Designing an antibody Fv against an acylphosphatase

The binder covers a face of an Erysipelotrichaceae bacterium acylphosphatase made of several β-strands, adjoining loops and part of a helix. All structures and binding effects here come from computation, not measurement.

Target: MENNIRYLMIAQGRVQRVGFRNYCRLYALKNNITGSVKNLDNDMVQIEAQGTKENLDKFIKAIKLGNMFIRVDDLSFKKIPLKENEKNFITIY

Starting binder: VH: QVQLVQSGAEVKKPGSSVKVSCKASGGSFSYDRISWVRQAPGQGLEWMGSIIPKFDIKNYAQKFQGRVTITADESTSTAYMELSSLRSEDTAVYYCARDRVKRGYHWGQGTLVTVSS VL: DIQMTQSPSSVSASVGDRVTITCRASQGISSWLNWYQQKPGKAPKLLIYAASRLESGVPSRFSGSGSGTDFTLTISSLQPEDFATYYCQQTYNSRTFGQGTKVEIK

A model of the two together, with the target as the first chain:
């Protein structure tokens, strides 16, 4: 039986205008995560991510790590209802 | 200038509940993480939980899961912490704190809650 | 919950001494660690965030280092006003404080 979870996640730090949304899409693809990412007006980034607990843990670890340009200073999340028939991880504008 | 102002000291009986308020002024309340931390006399700091009001993202320390309820009212810029089934070991100063990116905590003045018979 | 263990529980030192306080996390927390100073009767004050970044207005004698599970707060030359209790706090998954380290000035 699949143990899928969906999270609403809010990232803060140096996370806008540094390639972070594409970074999220890359690691979502790598870890079989579906969902979305969008910039918020207040320098935050909102992420919805759905997958197995194991894959979500890998995704979250990658997000918290960042790179030379991306620095996540806080990542907060909660479980939200699953979304049926979601196949991709997309950027919402 | 950002300030957090908490409700006044309370004396409670065992088995009852307490609800402490924390009003923020001079800032963006709804997007901040507001944390609750307590400190019993002569003891260390104990994180209880937090809320990000805009998104209603709540986290509770495992020790307090089931006894603590943290809420927020965006219209009044006020966060609340309610602790139920009080015991004498819940006697402590209860702090709210603005848990900001890069700056750690900006603390309220604290609220003494005394639980006695 | 991630457990944070500080050592020592207390230290007695003279003005001018170098004081080192350590904090160990029960699992890896990257650099998501803060250090706080608390004086009696006062709310805690942030000293260091993100393991090694000095908060504005904090004297440069304070420094932090470490990543992963092992972290250190150093006071390079202890001053009389540094009498306080120091706490580490992880922010990697939820929040957890260490039990504190009391620094006493001889």
């Amino acid at each position: 039986m699949e143990n899928n979870i969906r999270y609403l996640m809010i990232a803060q730090g140096r996370v806008q205008r540094v390639g972070f949304r594409n970074y999220c899409r890359l690691y979502a693809l790598k870890n079989n995560i579906t969902g979305s990412v969008k910039n918020l007006d207040n320098d935050m980034v909102q992420i919805e991510a759905q997958g197995t607990k194991e894959n979500l843990d890998k995704f979250i670890k990658a997000i918290k790590l960042g790179n030379m340009f991306i620095r996540v200073d806080d990542l907060s999340f909660k479980k939200i209802p699953l979304k049926e028939n979601e196949k991709n991880f997309i950027t919402i504008y | 200038q950002v300030q957090l102002v908490q409700s006044g000291a309370e004396v409670k009986k065992p088995g009852s509940s307490v609800k402490v308020s924390c009003k923020a002024s001079g800032g963006s309340f709804s997007y901040d993480r507001i944390s609750w931390v307590r400190q019993a006399p002569g003891q260390g700091l104990e994180w209880m939980g937090s809320i990000i009001p805009k998104f209603d993202i709540k986290n509770y320390a495992q020790k307090f899961q089931g006894r603590v309820t943290i809420t927020a009212d965006e219209s009044t810029s006020t966060a609340y912490m309610e602790l139920s089934s009080l015991r004498s070991e819940d006697t402590a100063v209860y702090y709210c704190a603005r848990d900001r990116v890069k700056r750690g905590y900006h603390w309220g003045q604290g609220t003494l809650v005394t639980v006695s018979s | 919950d991630i457990q944070m263990t500080q050592s020592p529980s207390s230290v007695s030192a003279s003005v001018g001494d170098r004081v080192t306080i350590t904090c160990r996390a029960s699992q890896g927390i990257s650099s998501w660690l803060n250090w706080y100073q608390q004086k009696p009767g006062k709310a805690p004050k942030l000293l260091i965030y993100a393991a090694s970044r000095l908060e504005s207005g904090v004297p440069s004698r304070f420094s932090g280092s470490g990543s992963g599970t092992d972290f250190t707060l150093t006071i390079s030359s202890l001053q009389p006003e540094d009498f306080a209790t120091y706490y580490c706090q992880q922010t990697y998954n939820s929040r957890t404080f260490g039990q504190g380290t009391k620094v006493e000035i001889k």

HC and LC mark the binder's heavy and light chains, each numbered sequentially; unprefixed residues are the target's. The parent is the best design so far.

1. Problem: Describe how the HC N59T, LC N93Y design binds compared with the parent. Solution: It is predicted to bind far more weakly. The asparagines graze F77 and K64 respectively, while neither replacement holds a steady contact. LC W32 and LC Y92 also stop packing against K64. Neither substitution can be blamed alone.

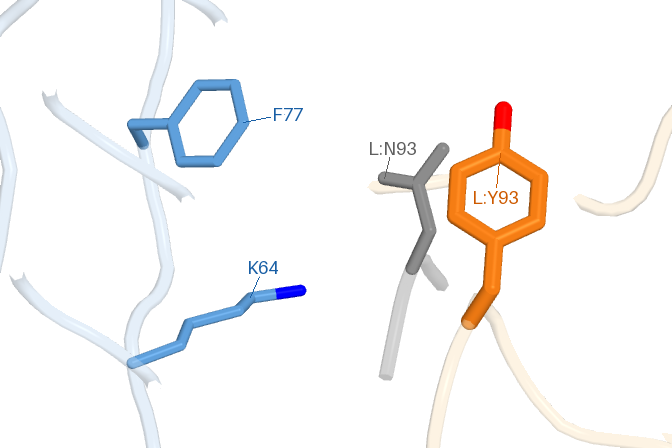
LC N93Y with target K64 and F77, showing the old side chain in gray, the new in orange and target residues in blue. In every panel, a dashed line is a polar contact in that particular model; a bond that most other predictions lack is treated as absent in the text.

2. Problem: I'm deciding whether to order HC V101P. Does it bind better or worse than the parent? Solution: Better, by prediction, and it becomes the parent. Valine and proline both rest against Q12 and D73, so contacts don't explain the gain. Proline may stiffen CDR-H3 in a suitable shape.

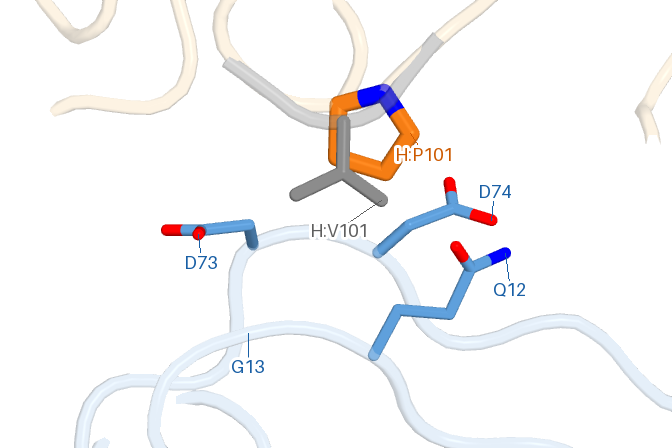
HC V101P with target Q12, G13, D73 and D74.

3. Problem: Any binding penalty from HC P101V with LC W32Y? Solution: Yes, a large predicted one. Restoring valine undoes the previous gain and trades Q12 for D74. In CDR-L1, tryptophan spans K64, V72, D73 and D74, whereas tyrosine only packs against and hydrogen-bonds to D73. LC Y92 also loses its K64 packing. The smaller ring probably adds to the cost.

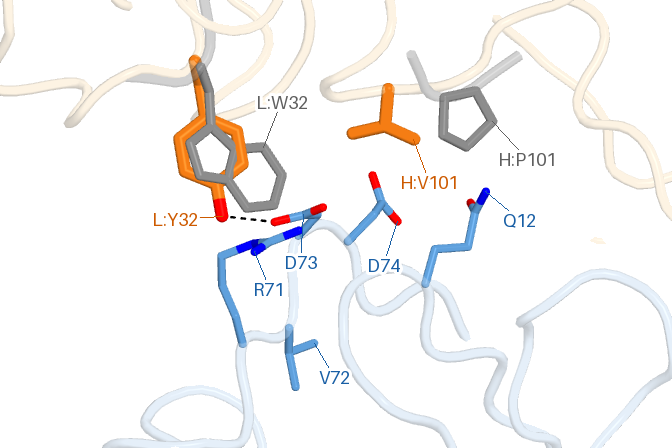
LC W32Y and HC P101V with target Q12, V72, D73 and D74, the old binder overlaid on the new pose.

4. Problem: Describe how HC D56M binds relative to the parent. Solution: Modelled binding is much weaker. The CDR-H2 aspartate makes a backbone hydrogen bond with K78, which methionine merely brushes. Aspartate may support the loop shape that this bond needs.

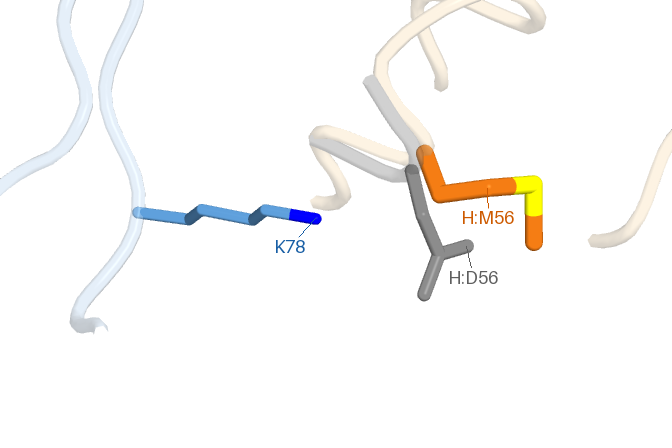
HC D56M with target K78.

5. Problem: Would HC I57A bind better or worse if I ordered it? Solution: Worse; predicted binding drops. Isoleucine lies across I10, S76, F77 and K78, but alanine reaches only S76. The binder shifts, making some new contacts while HC Y31 leaves N42 and M44. Hydrophobic bulk here seems to seat it on the strands.

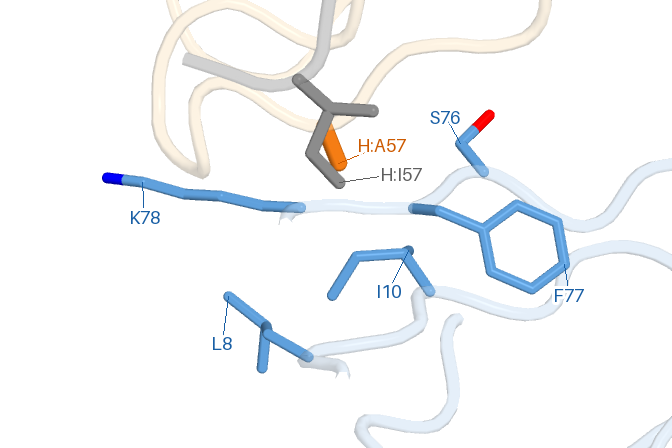
HC I57A with target I10, S76, F77 and K78.

6. Problem: Any binding penalty from HC R33K? Solution: None; it's a predicted bonus, and this design becomes the parent. Both CDR-H1 side chains form a salt bridge with D74 and a hydrogen bond with S76, so the contacts leave the improvement unexplained.

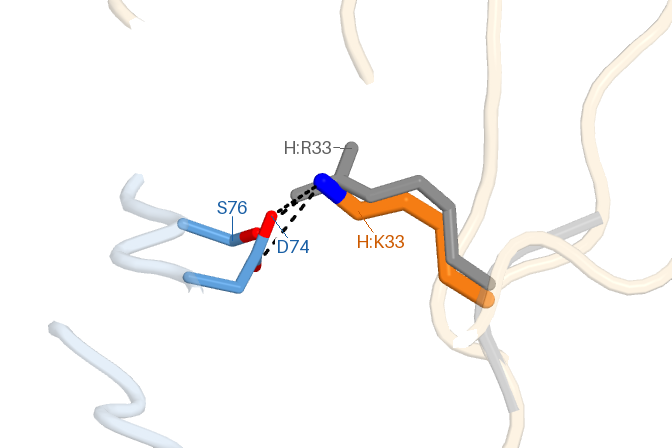
HC R33K with target D74 and S76.

7. Problem: Describe the binding of HC N59I against that of the parent. Solution: It is expected to bind more weakly. This CDR-H2 position goes from grazing F77 to grazing S76, and HC P101 picks up D74. These small changes offer no clear cause.

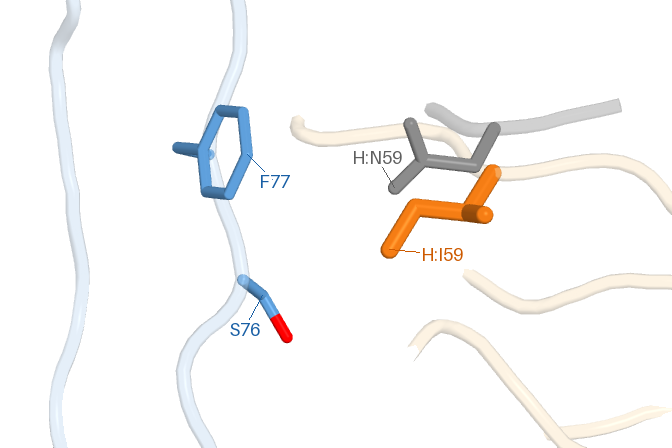
HC N59I with target S76 and F77.

8. Problem: I'm considering LC Y92Q. Is binding better or worse? Solution: Worse, as modelled. The CDR-L3 tyrosine has both packing and a backbone hydrogen bond with K64; glutamine keeps neither. LC W32 also loses packing on K64 and D74, suggesting that the two rings work together.

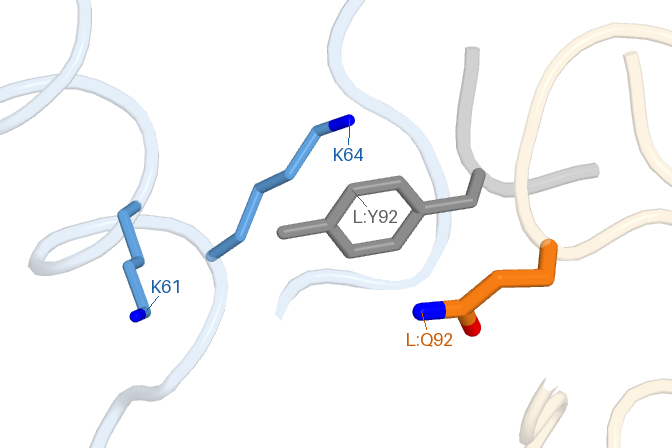
LC Y92Q with target K61 and K64.

9. Problem: Any penalty from HC Y31Q with HC I52N? Solution: Yes, a large computed penalty. Tyrosine packs against N42 and M44, which glutamine only skims, along with Q12. HC position 52 grazes S76 either way. Losing the ring is a plausible cause, but the substitutions aren't tested separately.

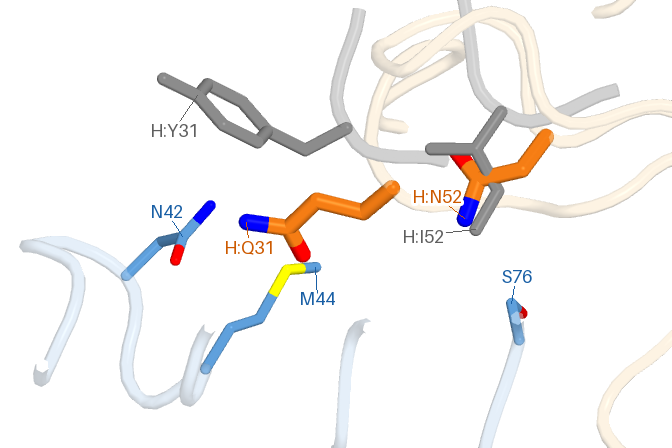
HC Y31Q and HC I52N with target N42, M44 and S76.

10. Problem: Describe how LC R95K compares with the parent. Solution: Predicted binding is weaker, although the salt bridge from CDR-L3 to D74 survives. Arginine's broader charged group may suit the geometry here, but the contacts don't show why.

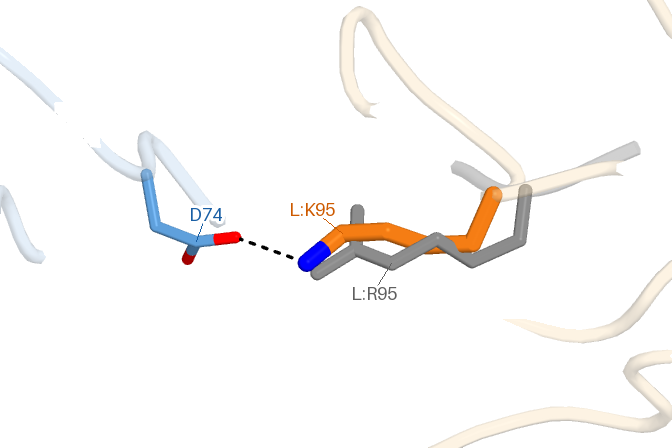
LC R95K with target D74.

11. Problem: If I order HC K33H, should I expect better or worse binding? Solution: Much worse; predicted binding drops sharply. Histidine hydrogen-bonds to D74 and S76 and packs against D74, but the salt bridge is gone. Being mostly neutral, it probably cannot replace the charge that lysine and arginine both supply.

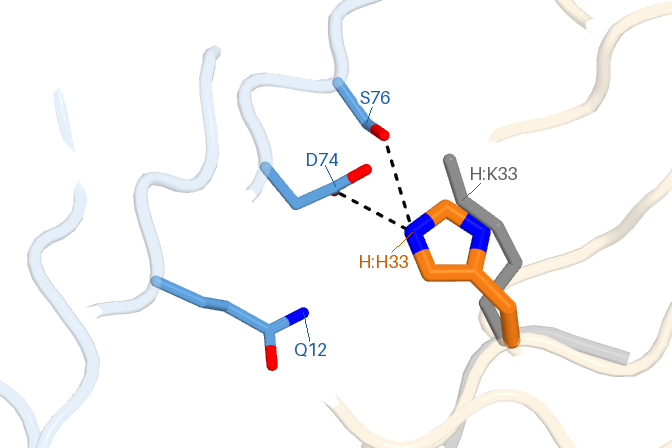
HC K33H with target Q12, D74 and S76.

12. Problem: Any binding penalty from HC F55H? Solution: Yes, the predicted cost is large. In CDR-H2, phenylalanine covers L8, I10 and L40. Histidine keeps the first two and the backbone hydrogen bond with K78, but loses L40. A smaller, polar ring likely suits this hydrophobic patch poorly.

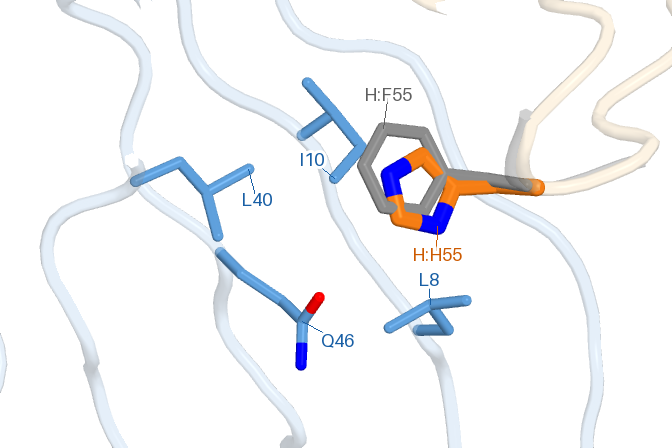
HC F55H with target L8, I10 and L40.

13. Problem: Describe how HC I52F with LC Y92L binds compared with the parent. Solution: It binds more weakly in the prediction. Where isoleucine grazes S76, phenylalanine packs against I10, Q12 and M44. Leucine, however, gives up tyrosine's hold on K64, and LC W32 loses packing there too. This echoes LC Y92Q, though the phenylalanine's own effect remains unknown.

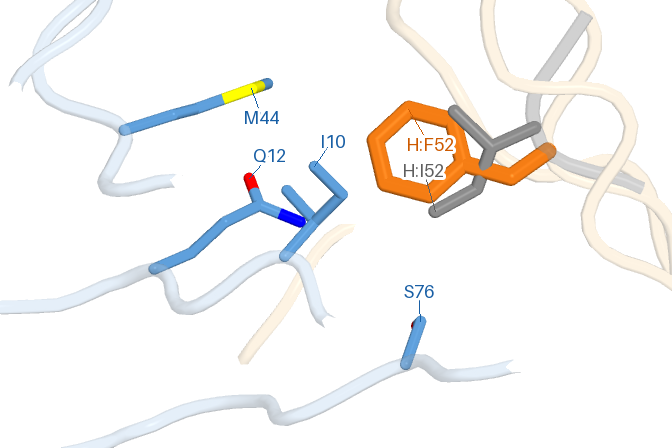
HC I52F with target I10, Q12, M44 and S76.

14. Problem: I'm weighing HC F55N. Better or worse than the parent? Solution: Far worse, by computation. Like histidine, asparagine retains L8, I10 and the K78 backbone bond but misses L40. A new hydrogen bond from HC S28 to N42 doesn't compensate. Again, the patch seems to favor a large nonpolar side chain.

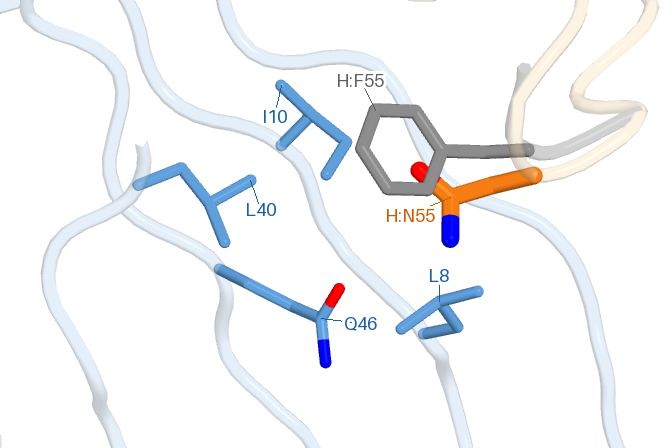
HC F55N with target L8, I10 and L40.

15. Problem: Any binding penalty from HC K102G with LC S30L? Solution: None; predicted binding improves, and both are kept. The CDR-H3 lysine packs against D73 but sits near the like-charged R71; glycine makes no steady contact. In CDR-L1, leucine packs against K64 and L65, where serine has no lasting partner. Less repulsion, added packing or both could be responsible.

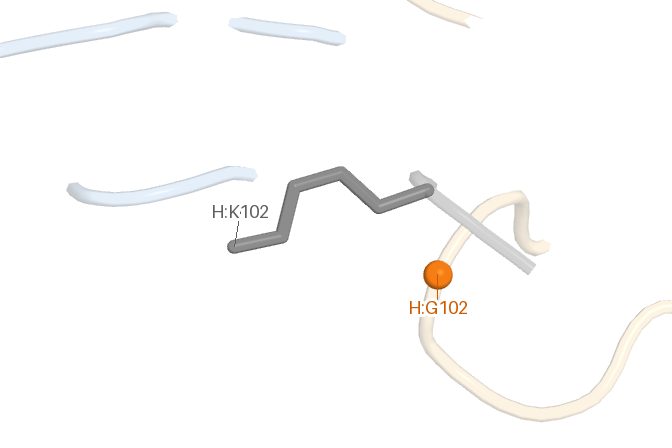
HC K102G, with the old binder overlaid on the new pose and no target residue near enough to draw.

The best design overall carries HC R33K, HC V101P, HC K102G and LC S30L. It is predicted to bind far better than the starting binder, with a confidently modelled interface.

Final binder: VH: QVQLVQSGAEVKKPGSSVKVSCKASGGSFSYDKISWVRQAPGQGLEWMGSIIPKFDIKNYAQKFQGRVTITADESTSTAYMELSSLRSEDTAVYYCARDRPGRGYHWGQGTLVTVSS VL: DIQMTQSPSSVSASVGDRVTITCRASQGILSWLNWYQQKPGKAPKLLIYAASRLESGVPSRFSGSGSGTDFTLTISSLQPEDFATYYCQQTYNSRTFGQGTKVEIK

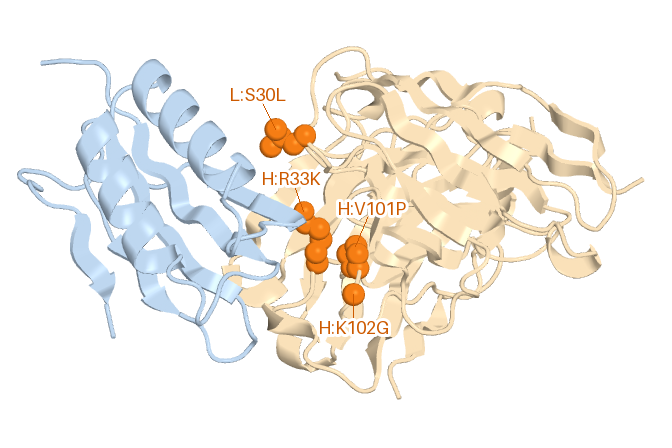
The final complex, with the target pale blue, the binder pale orange and side chains that differ from the start as orange spheres.

On this target, the predictions favor large hydrophobic side chains over the strands and nearby loop: HC F55 on L8, I10 and L40, with HC I57 reaching S76 to K78. They favor positive charges at D74, specifically lysine at HC 33 and arginine at LC 95, along with aspartate at HC 56 beside K78 and proline at HC 101. Around K64 they favor the aromatic LC W32 and LC Y92. Leucine at LC 30, glycine at HC 102 and tyrosine at HC 31 have support only from paired substitutions.

The predictions argue against smaller or more polar replacements at the packing positions, isoleucine at HC 59, losing a charge at D74, and loosening the hold on K64.